# A minibinder against a bacterial mobilization protein

The target is the mobilization protein from Janthinobacterium sp. ROICE36, shown here as a sequence that may be one domain of it.

Target sequence: MIANIEKAQQRVKDLEEKLKLAKALKQKVEARAKAAESKQKRAADTRRKILVGAAILAKVERGEWPKDKMLEMMSQQLTRDDDRALFDLTPTDKPAS

Starting binder, the first reference: SKAELLAAVSGLPPPIRELFEKVINAVEDGDDDDGDDAADAMDRFDTVANATMRFGLEGFLNNQ

Structure prediction before any mutation:
């Protein structure tokens, strides 16, 4: 009977639409979870950098480590003028070697 | 914790301390409506922190 074929075709179409919606939801949830995981990992890395960076800079400020060598390295590493200004470095960019 | 981070940076020169504090606030608060300013501060901090840690590593390996 043609009616049985039409019912089966409609069921397939309904299932395909339902599958499409489920895939879209799955992709949205996965994207949100991945973004949250990436944000959490970045925040942890940033906290670590804060603690380590502050400890090193504090040693230099106390005179425990050579400030001249730190400034020399900063001059080689920092390219942005506003970053270089934090250490009273010249604003001239240097090409990477 | 935020208090540990703030204490760690409290002795730094003011311009550097202000940059680190901006990043601490962004990381610990999580909801920063000034996204462009926070993103710029994070990028500047990342550059400075990486260079600082490289200096510390070289100093540690080379011995004083």
């Amino acid at each position: 009977m043609i009616a049985n074929i039409e019912k089966a075709q409609q069921r397939v179409k309904d299932l395909e639409e339902k599958l499409k919606l489920a895939k879209a939801l799955k992709q949205k949830v996965e994207a949100r979870a991945k973004a949250a995981e990436s944000k959490q990992k970045r925040a942890a890395d940033t906290r670590r950098k804060i603690l380590v960076g502050a400890a090193i800079l504090a040693k230099v400020e106390r005179g425990e480590w050579p400030k001249d060598k730190m400034l020399e390295m900063m001059s080689q590493q920092l390219t942005r003028d506003d970053d270089r200004a934090l250490f009273d470095l010249t604003p001239t960019d240097k090409p990477a070697s | 914790s935020k208090a540990e981070l703030l204490a760690a940076v409290s002795g730094l020169p003011p311009p550097i301390r202000e940059l680190f504090e901006k990043v601490i606030n962004a990381v610990e608060d999580g909801d920063d409506d000034d996204g462009d300013d926070a993103a710029d501060a994070m990028d500047r901090f990342d550059t400075v922190a990486n260079a600082t840690m490289r200096f510390g590593l070289e100093g540690f390996l080379n011995n004083q």

Nothing here was measured in a laboratory; the structures and the binding effects alike are computational predictions.

## The third helix and its neighbours

Variant 1 combines Phe20Gln in binder helix 2 with Asp40Tyr, Asn50Trp and Met53Phe in helix 3. It ranks worse than the reference, which stays as it is. Phe20 rests against target Ile50 and Ala54, whereas Gln20 only grazes Ile50. Asp40 gives up a salt bridge with target Arg80, and Tyr40 instead hydrogen-bonds to target Asp82. Trp50 loses the hydrogen bond that Asn50 makes to target Lys49, while Phe53 keeps Met53's contacts with Lys49 and Val52. Binder Leu5, Leu12 and Pro13 also lose contacts. A polar Gln probably suits the nonpolar Ile50 and Ala54 poorly, but the four changes cannot be separated.

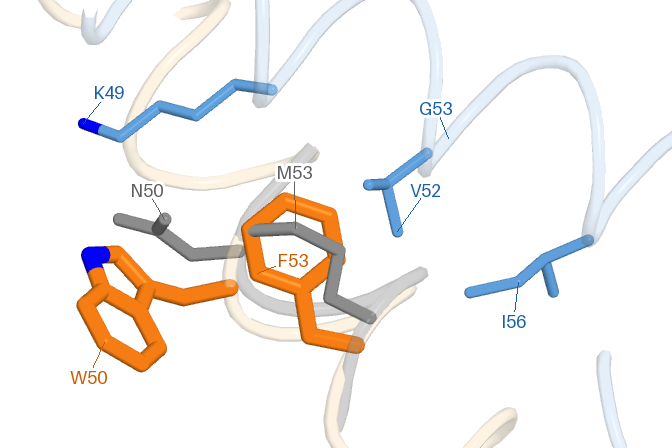
Close-up of Met53Phe and Asn50Trp near target Lys49, Val52, Gly53 and Ile56, with the old side chains gray, the new ones orange and the target's residues blue. In every panel, a dashed line is a polar contact in that particular model; the text goes by what most predictions agree on, which may be fewer bonds.

Variant 2 makes one change, Gly56Ala in helix 3. It ranks level with the reference, so the reference is kept. Gly56 only brushes target Ile56 and Trp65, and Ala56 settles firmly against both. Binder Val23 also gains target Ile50, but Val48 loses Asp83, and Thr52 loses Gly53 and Met74. The added methyl group is small and nonpolar, which fits its new neighbours; the losses nearby may cancel the gain.

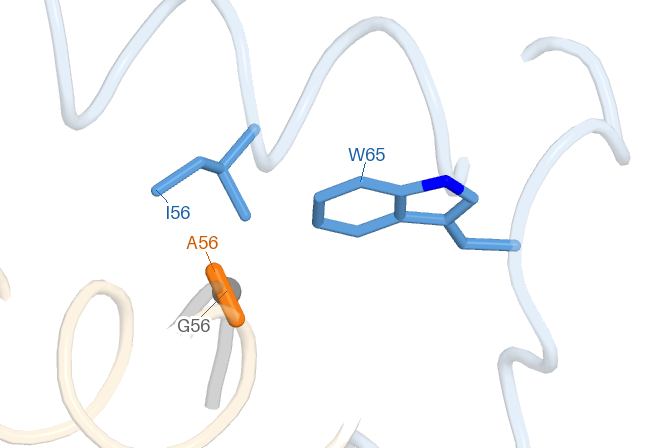
Close-up of Gly56Ala beside target Ile56 and Trp65.

Variant 3 brings together Leu5Ala in helix 1, Leu19Gln in helix 2, and Asp43Glu and Met53His in helix 3. Its predicted binding is far weaker, and the reference stands. In the reference, Leu5 covers target Ile50 and Leu51, Leu19 lightly meets Leu86, Asp43 forms a salt bridge with Arg80, and Met53 lies on Lys49 and Val52. The model finds no dependable placement for the variant, so there are no new contacts to compare. Trimming Leu5 and placing polar groups at 19 and 53 plausibly costs nonpolar contact, though the share of each change is unknown.

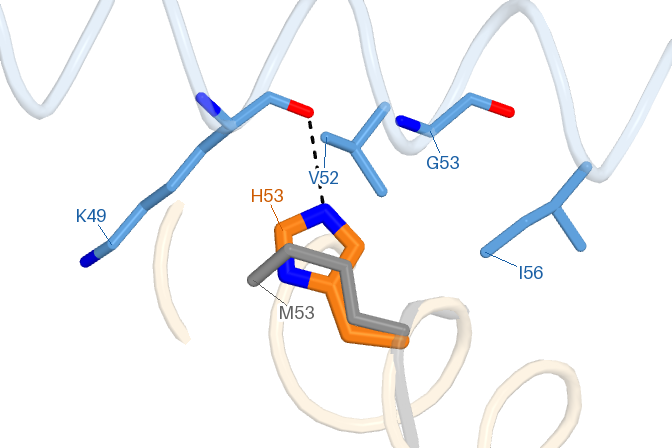
Close-up of Met53His with target Lys49, Val52, Gly53 and Ile56.

Variant 4 carries Gly30Asp in a loop, with Met42Ala, Phe45Leu and Phe55Tyr in helix 3. The set is predicted to be harmless, leaving the reference in place. The backbone of Gly30 hydrogen-bonds to target Lys39, a link absent with Asp30. Ala42 drops Met42's faint touch on Thr46, and Leu45 keeps Ile50 but not Lys49. Tyr55 retains Phe55's contacts with target Ile56, Val60, Trp65, Lys69, Met70 and Met73, and its side chain adds a hydrogen bond to the backbone of Pro66. Tyr keeps the aromatic ring, which may be why this site holds; small gains and losses seem to balance.

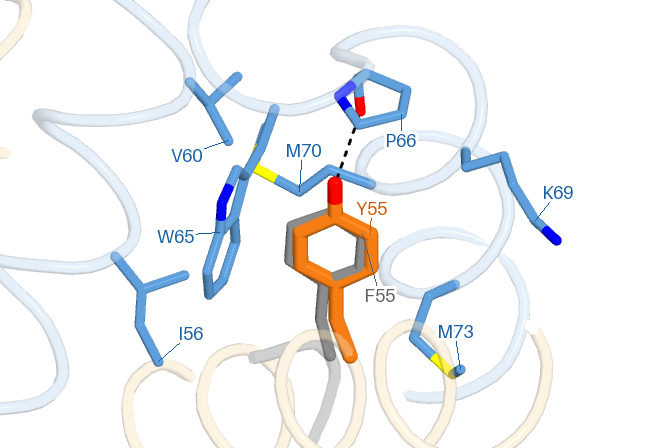
Close-up of Phe55Tyr among target Ile56, Val60, Trp65, Pro66, Lys69, Met70 and Met73.

## Across the helices: nonpolar and charged contacts

Variant 5 joins Leu5Tyr in helix 1, Val27Leu in helix 2, and Arg44Tyr and Thr52Tyr in helix 3. It ranks far worse, and the reference does not move. Before the changes, Leu5 meets target Ile50 and Leu51, and Val27 meets Ala43, Thr46 and Arg47. Arg44 forms salt bridges with target Asp82 and Asp83, while Thr52 sits among Gly53, Ile56, Leu57 and Met74. No reliable bound arrangement is predicted afterwards. Tyr44 lacks the positive charge that pairs with the two aspartates, a likely cost, but the other changes may matter as much.

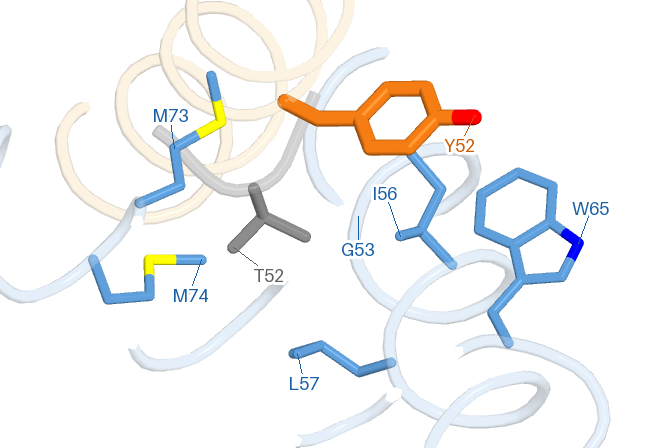
Close-up of Thr52Tyr, with the variant laid onto the earlier design's pose, near target Gly53, Ile56, Leu57, Trp65, Met73 and Met74.

Variant 6 contains Leu12Ile in a loop, Glu28Leu in helix 2, and Met42Ile and Arg54Gln in helix 3. It ranks about the same, and the reference is retained. Ile12 keeps target Ala54 and Leu57 and adds Ala58. Leu28 loses Glu28's salt bridge with target Arg47 and merely skims Ala43. Ile42 no longer reaches Thr46, and Gln54 preserves the hydrogen bond to Gln77 and the contact with Met73. Leu and Ile are similarly nonpolar, which fits the preserved contacts at position 12; the combined result suggests the other losses are tolerable here.

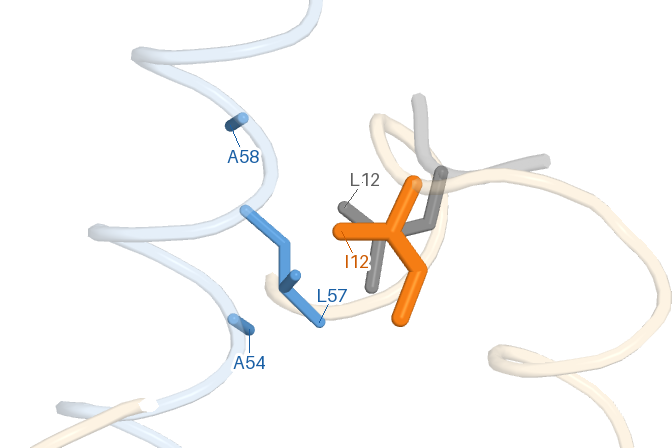
Close-up of Leu12Ile with target Ala54, Leu57 and Ala58.

Variant 7 tests Ile16Ser alone, in helix 2. The change is predicted to be harmful and is not carried forward. Ile16 lies against target Leu86 and Phe87. Ser16 retains only a slight touch on Leu86. Because nothing else changes, the drop belongs to this position, and the likely reason is that Ser is too small and too polar to replace Ile's nonpolar contact.

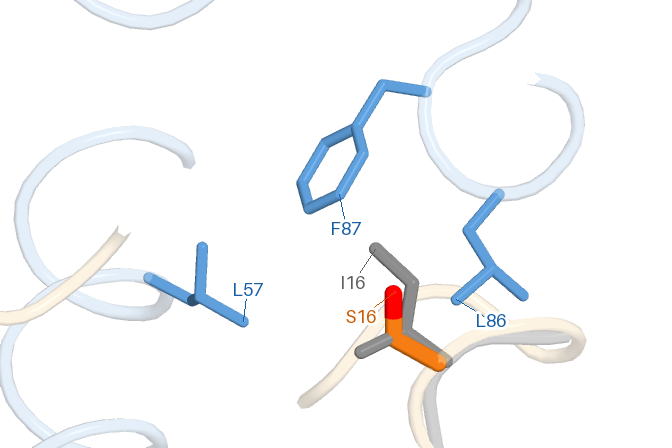
Close-up of Ile16Ser near target Leu57, Leu86 and Phe87.

Variant 8 unites Asp43Arg, Thr52Ala, Gly56Ala and Phe60Tyr, all in helix 3. It ranks better and becomes the new reference, carrying all four changes. Asp43 pairs with target Arg80; Arg43 instead forms a salt bridge with Asp83, despite lying near the similarly charged Arg80. Ala52 keeps Ile56 and Leu57 but loses Gly53 and Met74, and Ala56 again gains firm contact with Ile56 and Trp65. Position 60 has no lasting contact before or after. Elsewhere, binder Leu12 gains target Ala58, Thr47 gains Leu78 and Met53 gains Ile56. A positive charge facing Asp83 may help, but no single change can be credited. Gly56Ala alone leaves the ranking level in the starting design.

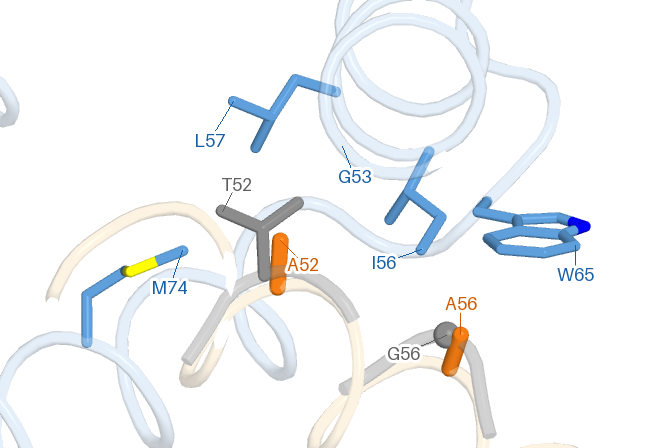
Close-up of Thr52Ala and Gly56Ala with target Gly53, Ile56, Leu57, Trp65 and Met74.

## Helix 3 from the charged edge to the aromatic pocket

Variant 9 makes the single change Phe45Gln in helix 3. Predicted affinity is essentially unchanged, and the reference remains. Phe45 lies over target Lys49 and Ile50. Gln45 keeps Ile50, and its side chain hydrogen-bonds to the backbone of Lys49. Binder Phe20 gains Ile50, while Met42, Thr47 and Met53 each lose a contact. The new polar link may compensate for the lost ring, so this position appears tolerant.

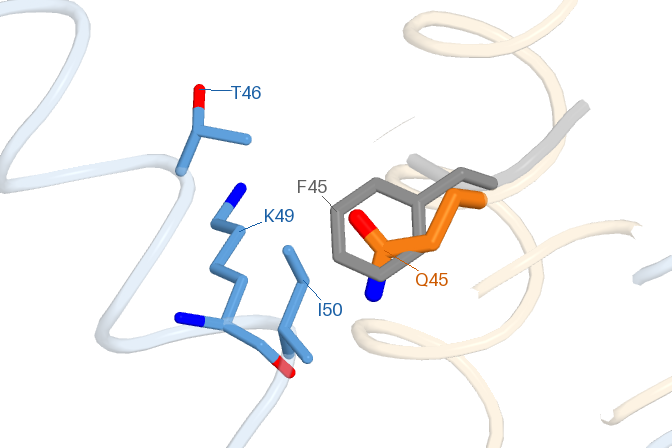
Close-up of Phe45Gln near target Thr46, Lys49 and Ile50.

Variant 10 changes Asp32Glu in a loop, and Arg43Glu, Arg44Lys and Ala56Ile in helix 3. It is expected to reduce affinity by a large margin, so the reference holds. Glu32 loses a faint touch on target Lys39. Arg43 bridges to Asp83, whereas Glu43 bridges to Arg80. Arg44 pairs with both Asp82 and Asp83; Lys44 pairs only with Asp82. Ile56 stays on target Ile56 and Trp65, but neighbouring binder Phe55 loses Ile56 and Val60. The loss of positive charge facing Asp83 is a plausible cause, with the bulkier Ile56 as another candidate.

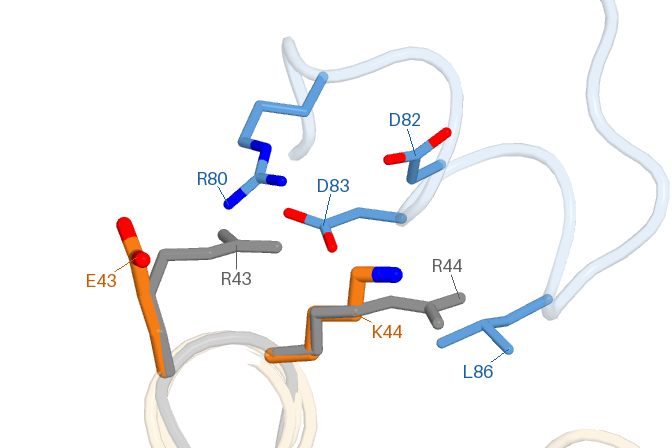
Close-up of Arg44Lys and Arg43Glu with target Arg80, Asp82, Asp83 and Leu86.

Variant 11 takes in Asp32Tyr in the loop and Arg43Lys, Ala56Ile and Glu58Ser in helix 3. It ranks worse, and the reference is unaltered. Tyr32 has no lasting contact, and Lys43 loses both the salt bridge with target Asp83 and the contact with Arg80. Ile56 still covers Ile56 and Trp65 of the target, while Ser58 only skims Met73, where Glu58 rests firmly. Binder Phe55 again loses target Ile56. Lys43 keeps the charge but not the contact, so charge alone may not be enough; the blend of changes leaves this open.

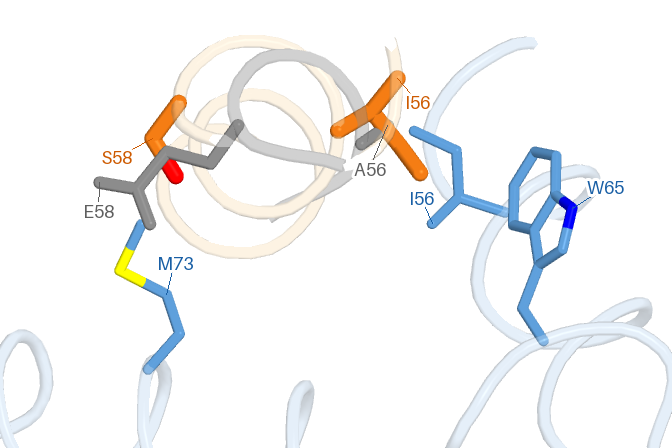
Close-up of Ala56Ile and Glu58Ser near target Ile56, Trp65 and Met73.

Variant 12 consists of Ile24Leu in helix 2. It ranks about equal to the reference, which is kept. Ile24 rests on target Ile50, and Leu24 has a lighter touch there. Binder Val27 gains contact with target Arg47. Both residues are nonpolar and similar in size, which probably explains why the exchange costs little.

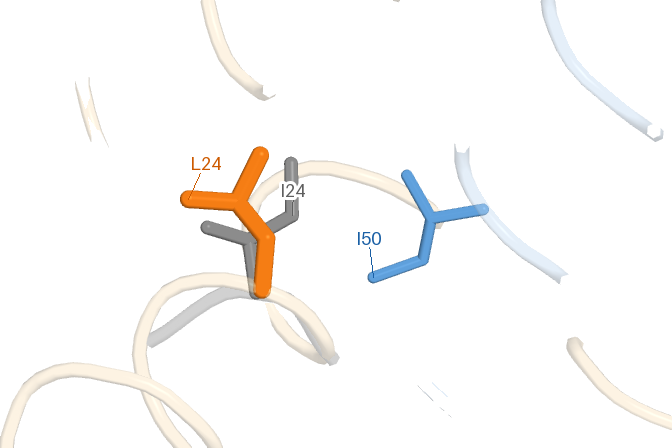
Close-up of Ile24Leu beside target Ile50.

Variant 13 replaces one aromatic residue with another, Phe55Trp in helix 3. Predicted binding is weaker, and Phe55 stays in the reference. Trp55 preserves every target contact of Phe55 and adds Pro66, so the site itself does not explain the result. Losses appear around it: binder Thr47 leaves target Leu78, Ala52 leaves Ile56 and Arg54 leaves Gln77. Trp is larger than Phe and may disturb these neighbours.

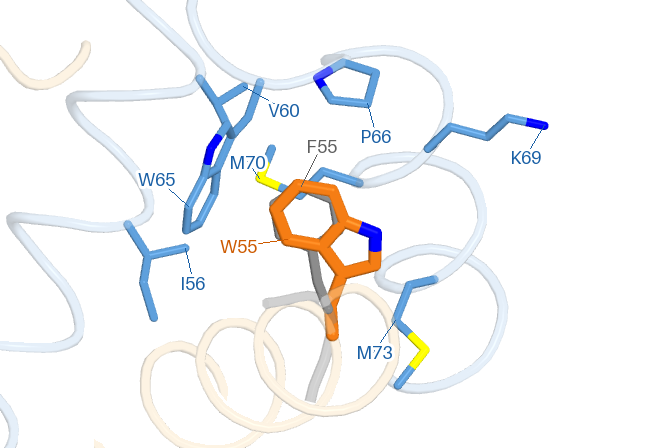
Close-up of Phe55Trp among target Ile56, Val60, Trp65, Pro66, Lys69, Met70 and Met73.

Variant 14 holds Gly30Asp in the loop, with Met42Phe, Phe55Tyr and Ala56Gly in helix 3. The combination ranks worse, and the reference persists. Asp30 gains a salt bridge with target Lys39, and Tyr55 keeps Phe55's contacts while hydrogen-bonding to the backbone of Pro66. Against that, Phe42 touches Thr46 more lightly than Met42, and Gly56 only brushes target Ile56 and Trp65. Binder Ala49 and Ala52 each lose a contact. Removing the methyl group at 56 may contribute, but the new polar links evidently do not rescue the set.

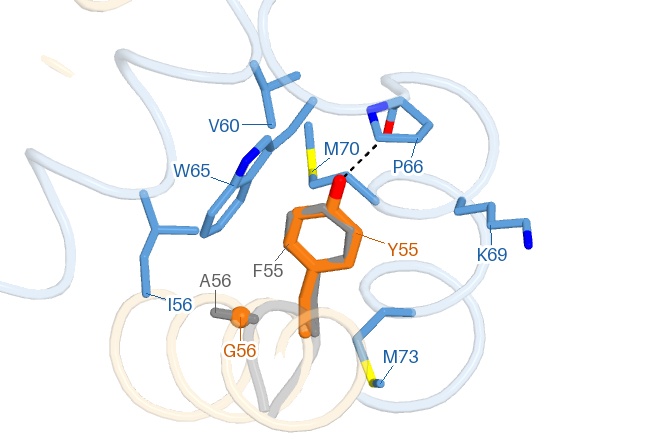
Close-up of Phe55Tyr and Ala56Gly with target Ile56, Val60, Trp65, Pro66, Lys69, Met70 and Met73.

## The first helix, the loop and the central nonpolar strip

Variant 15 includes Ala8Leu in helix 1, Leu12Arg in the loop, Leu19His in helix 2 and Ala56Gly in helix 3. It ranks far worse, and none of the changes is adopted. In the reference, Ala8 grazes target Leu51 and Ala54, Leu12 covers Ala54, Leu57 and Ala58, Leu19 skims Leu86, and Ala56 meets Ile56 and Trp65. The variant yields no trustworthy bound model. A charged Arg12 is a poor match for that nonpolar patch, which may be part of the cause.

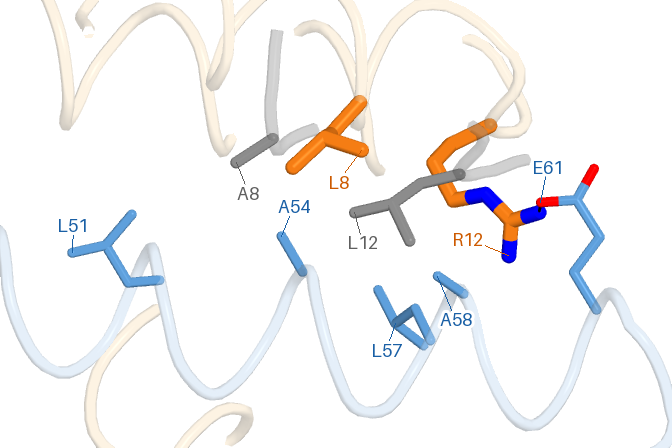
Close-up of Leu12Arg and Ala8Leu near target Leu51, Ala54, Leu57, Ala58 and Glu61.

Variant 16 applies Glu4Ala in helix 1, Gly30Asp in the loop, and Ala52Ile and Ala56Gly in helix 3. It is predicted to be harmful, and the reference carries on unchanged. Position 4 has no lasting contact either way, and Asp30 loses Gly30's faint touch on target Lys39. Ile52 keeps Ile56 and Leu57 and adds Gly53 and Phe87, yet Gly56 barely meets Ile56 and loses Trp65. Several neighbouring contacts shift, some gained and some lost. The contacts do not settle the cause, though the lost methyl at 56 may again play a part.

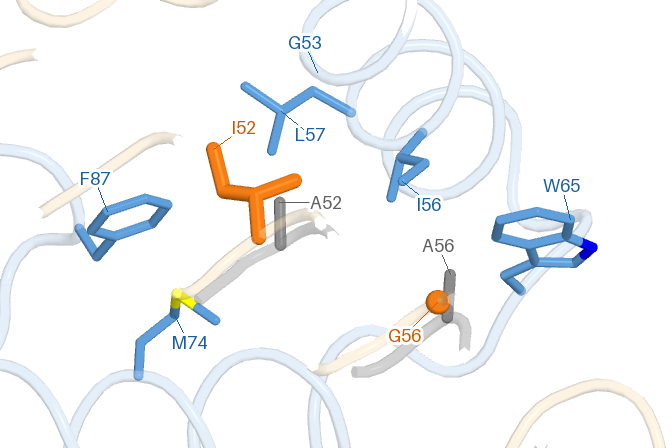
Close-up of Ala52Ile and Ala56Gly with target Gly53, Ile56, Leu57, Trp65, Met74 and Phe87.

Variant 17 introduces only Glu4Ile, in helix 1. It is expected to enhance affinity, and Ile4 enters the reference. Glu4 has no lasting contact with the target; Ile4 lightly meets target Leu51. Since the change stands alone, the improvement belongs to it. A nonpolar side chain suits Leu51 better than a charged one, although so slight a contact may not be the whole explanation.

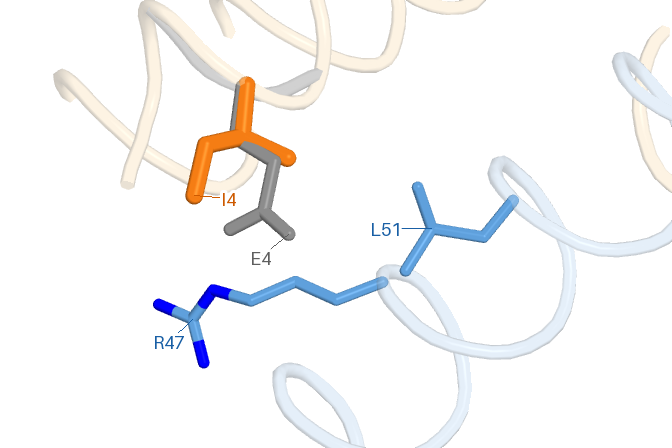
Close-up of Glu4Ile near target Arg47 and Leu51.

Variant 18 puts Leu12Gln in the loop. It ranks about the same, so Leu12 is retained. Leu12 spans target Ala54, Leu57 and Ala58, while Gln12 keeps only Leu57. Binder Phe20 also loses Gly53. These losses would suggest a penalty that the prediction does not show; perhaps an uncharged polar group is tolerated at this site.

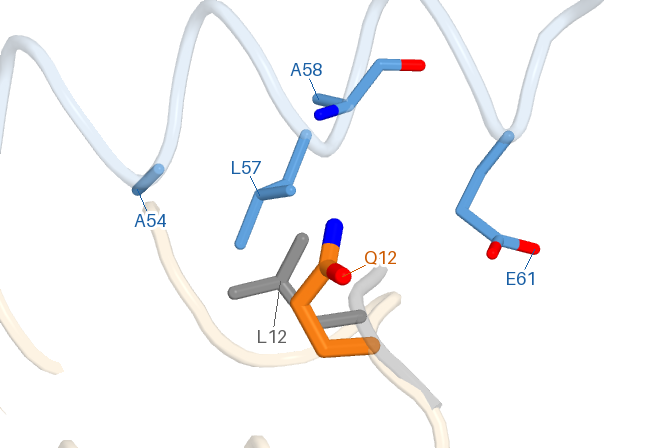
Close-up of Leu12Gln with target Ala54, Leu57, Ala58 and Glu61.

Variant 19 merges Ile24Val and Val27Ala in helix 2 with Phe45Tyr and Ala52Asn in helix 3. Its predicted binding is much weaker, and the reference is unchanged. Val24 still rests on target Ile50, but Ala27 keeps Thr46 and loses Ala43 and Arg47. Tyr45 retains Lys49 and Ile50 and hydrogen-bonds to their backbone. Asn52 adds Met74 and a hydrogen bond to the backbone of Gly53. Binder Leu12, Phe20 and Glu28 each lose a contact. The smaller Ala27 gives up nonpolar contact, a possible factor, but the size of the drop is not explained by the contacts.

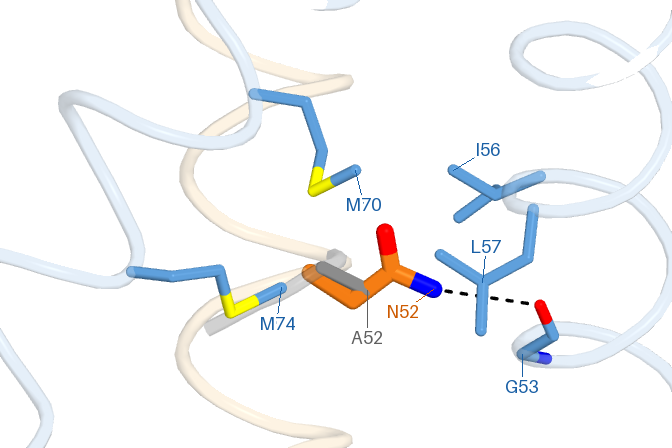
Close-up of Ala52Asn near target Gly53, Ile56, Leu57, Met70 and Met74.

## The complete design

The best design is therefore the reference set by variant 17. It differs from the start by Glu4Ile, Asp43Arg, Thr52Ala, Gly56Ala and Phe60Tyr, and it ranks far better than the start. In its final model Arg43 has no lasting target contact, so how that change helps, if it does, remains unclear.

Final binder sequence: SKAILLAAVSGLPPPIRELFEKVINAVEDGDDDDGDDAADAMRRFDTVANAAMRFALEGYLNNQ

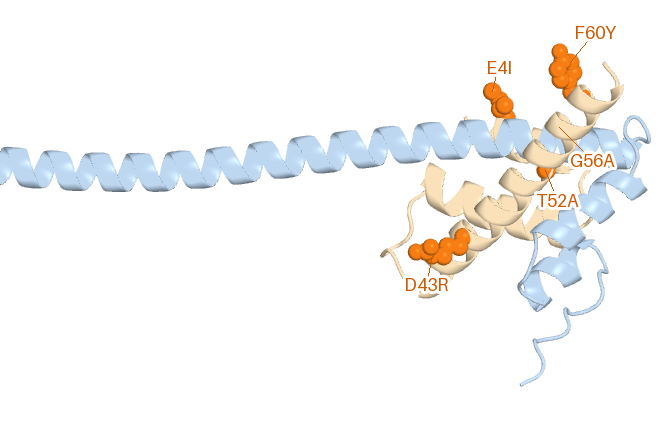
The whole final complex, with the target pale blue, the binder pale orange and the side chains that differ from the start shown as orange spheres.

## What this target wants from a binder

The predictions favor a nonpolar core along the target's helices. Binder Phe55 is central, filling the pocket around target Ile56, Val60, Trp65, Lys69, Met70 and Met73. Trp there is unfavorable on its own, while Tyr appears in one neutral and one worse combination. Ile16 should stay nonpolar against target Leu86 and Phe87, as the isolated Ser change shows. Leu5 and Phe20 probably need to remain large and nonpolar near target Ile50, though their replacements were tested only in mixtures.

Small residues look suitable at 52 and 56, facing target Ile56, Leu57 and Trp65. Ala occurs at both in the best design; bulkier or polar replacements at 52, and Gly or Ile in place of Ala56, occur only in worse-ranked combinations. At position 4, Ile is favored over Glu, with the clearest single gain.

At the charged edge, Arg44 is the side chain to keep, because it pairs with target Asp82 and Asp83. Both Lys and Tyr there fall in much weaker sets. Arg43 belongs to the best design, but its own value is unproven.

Other sites are more forgiving. Position 45 accepts Gln, position 24 accepts Leu, and position 12 accepts Gln, each with little predicted effect. What to avoid is polarity at position 16, and probably the loss of positive charge at 44. More contacts do not guarantee a better ranking, as Trp55 shows.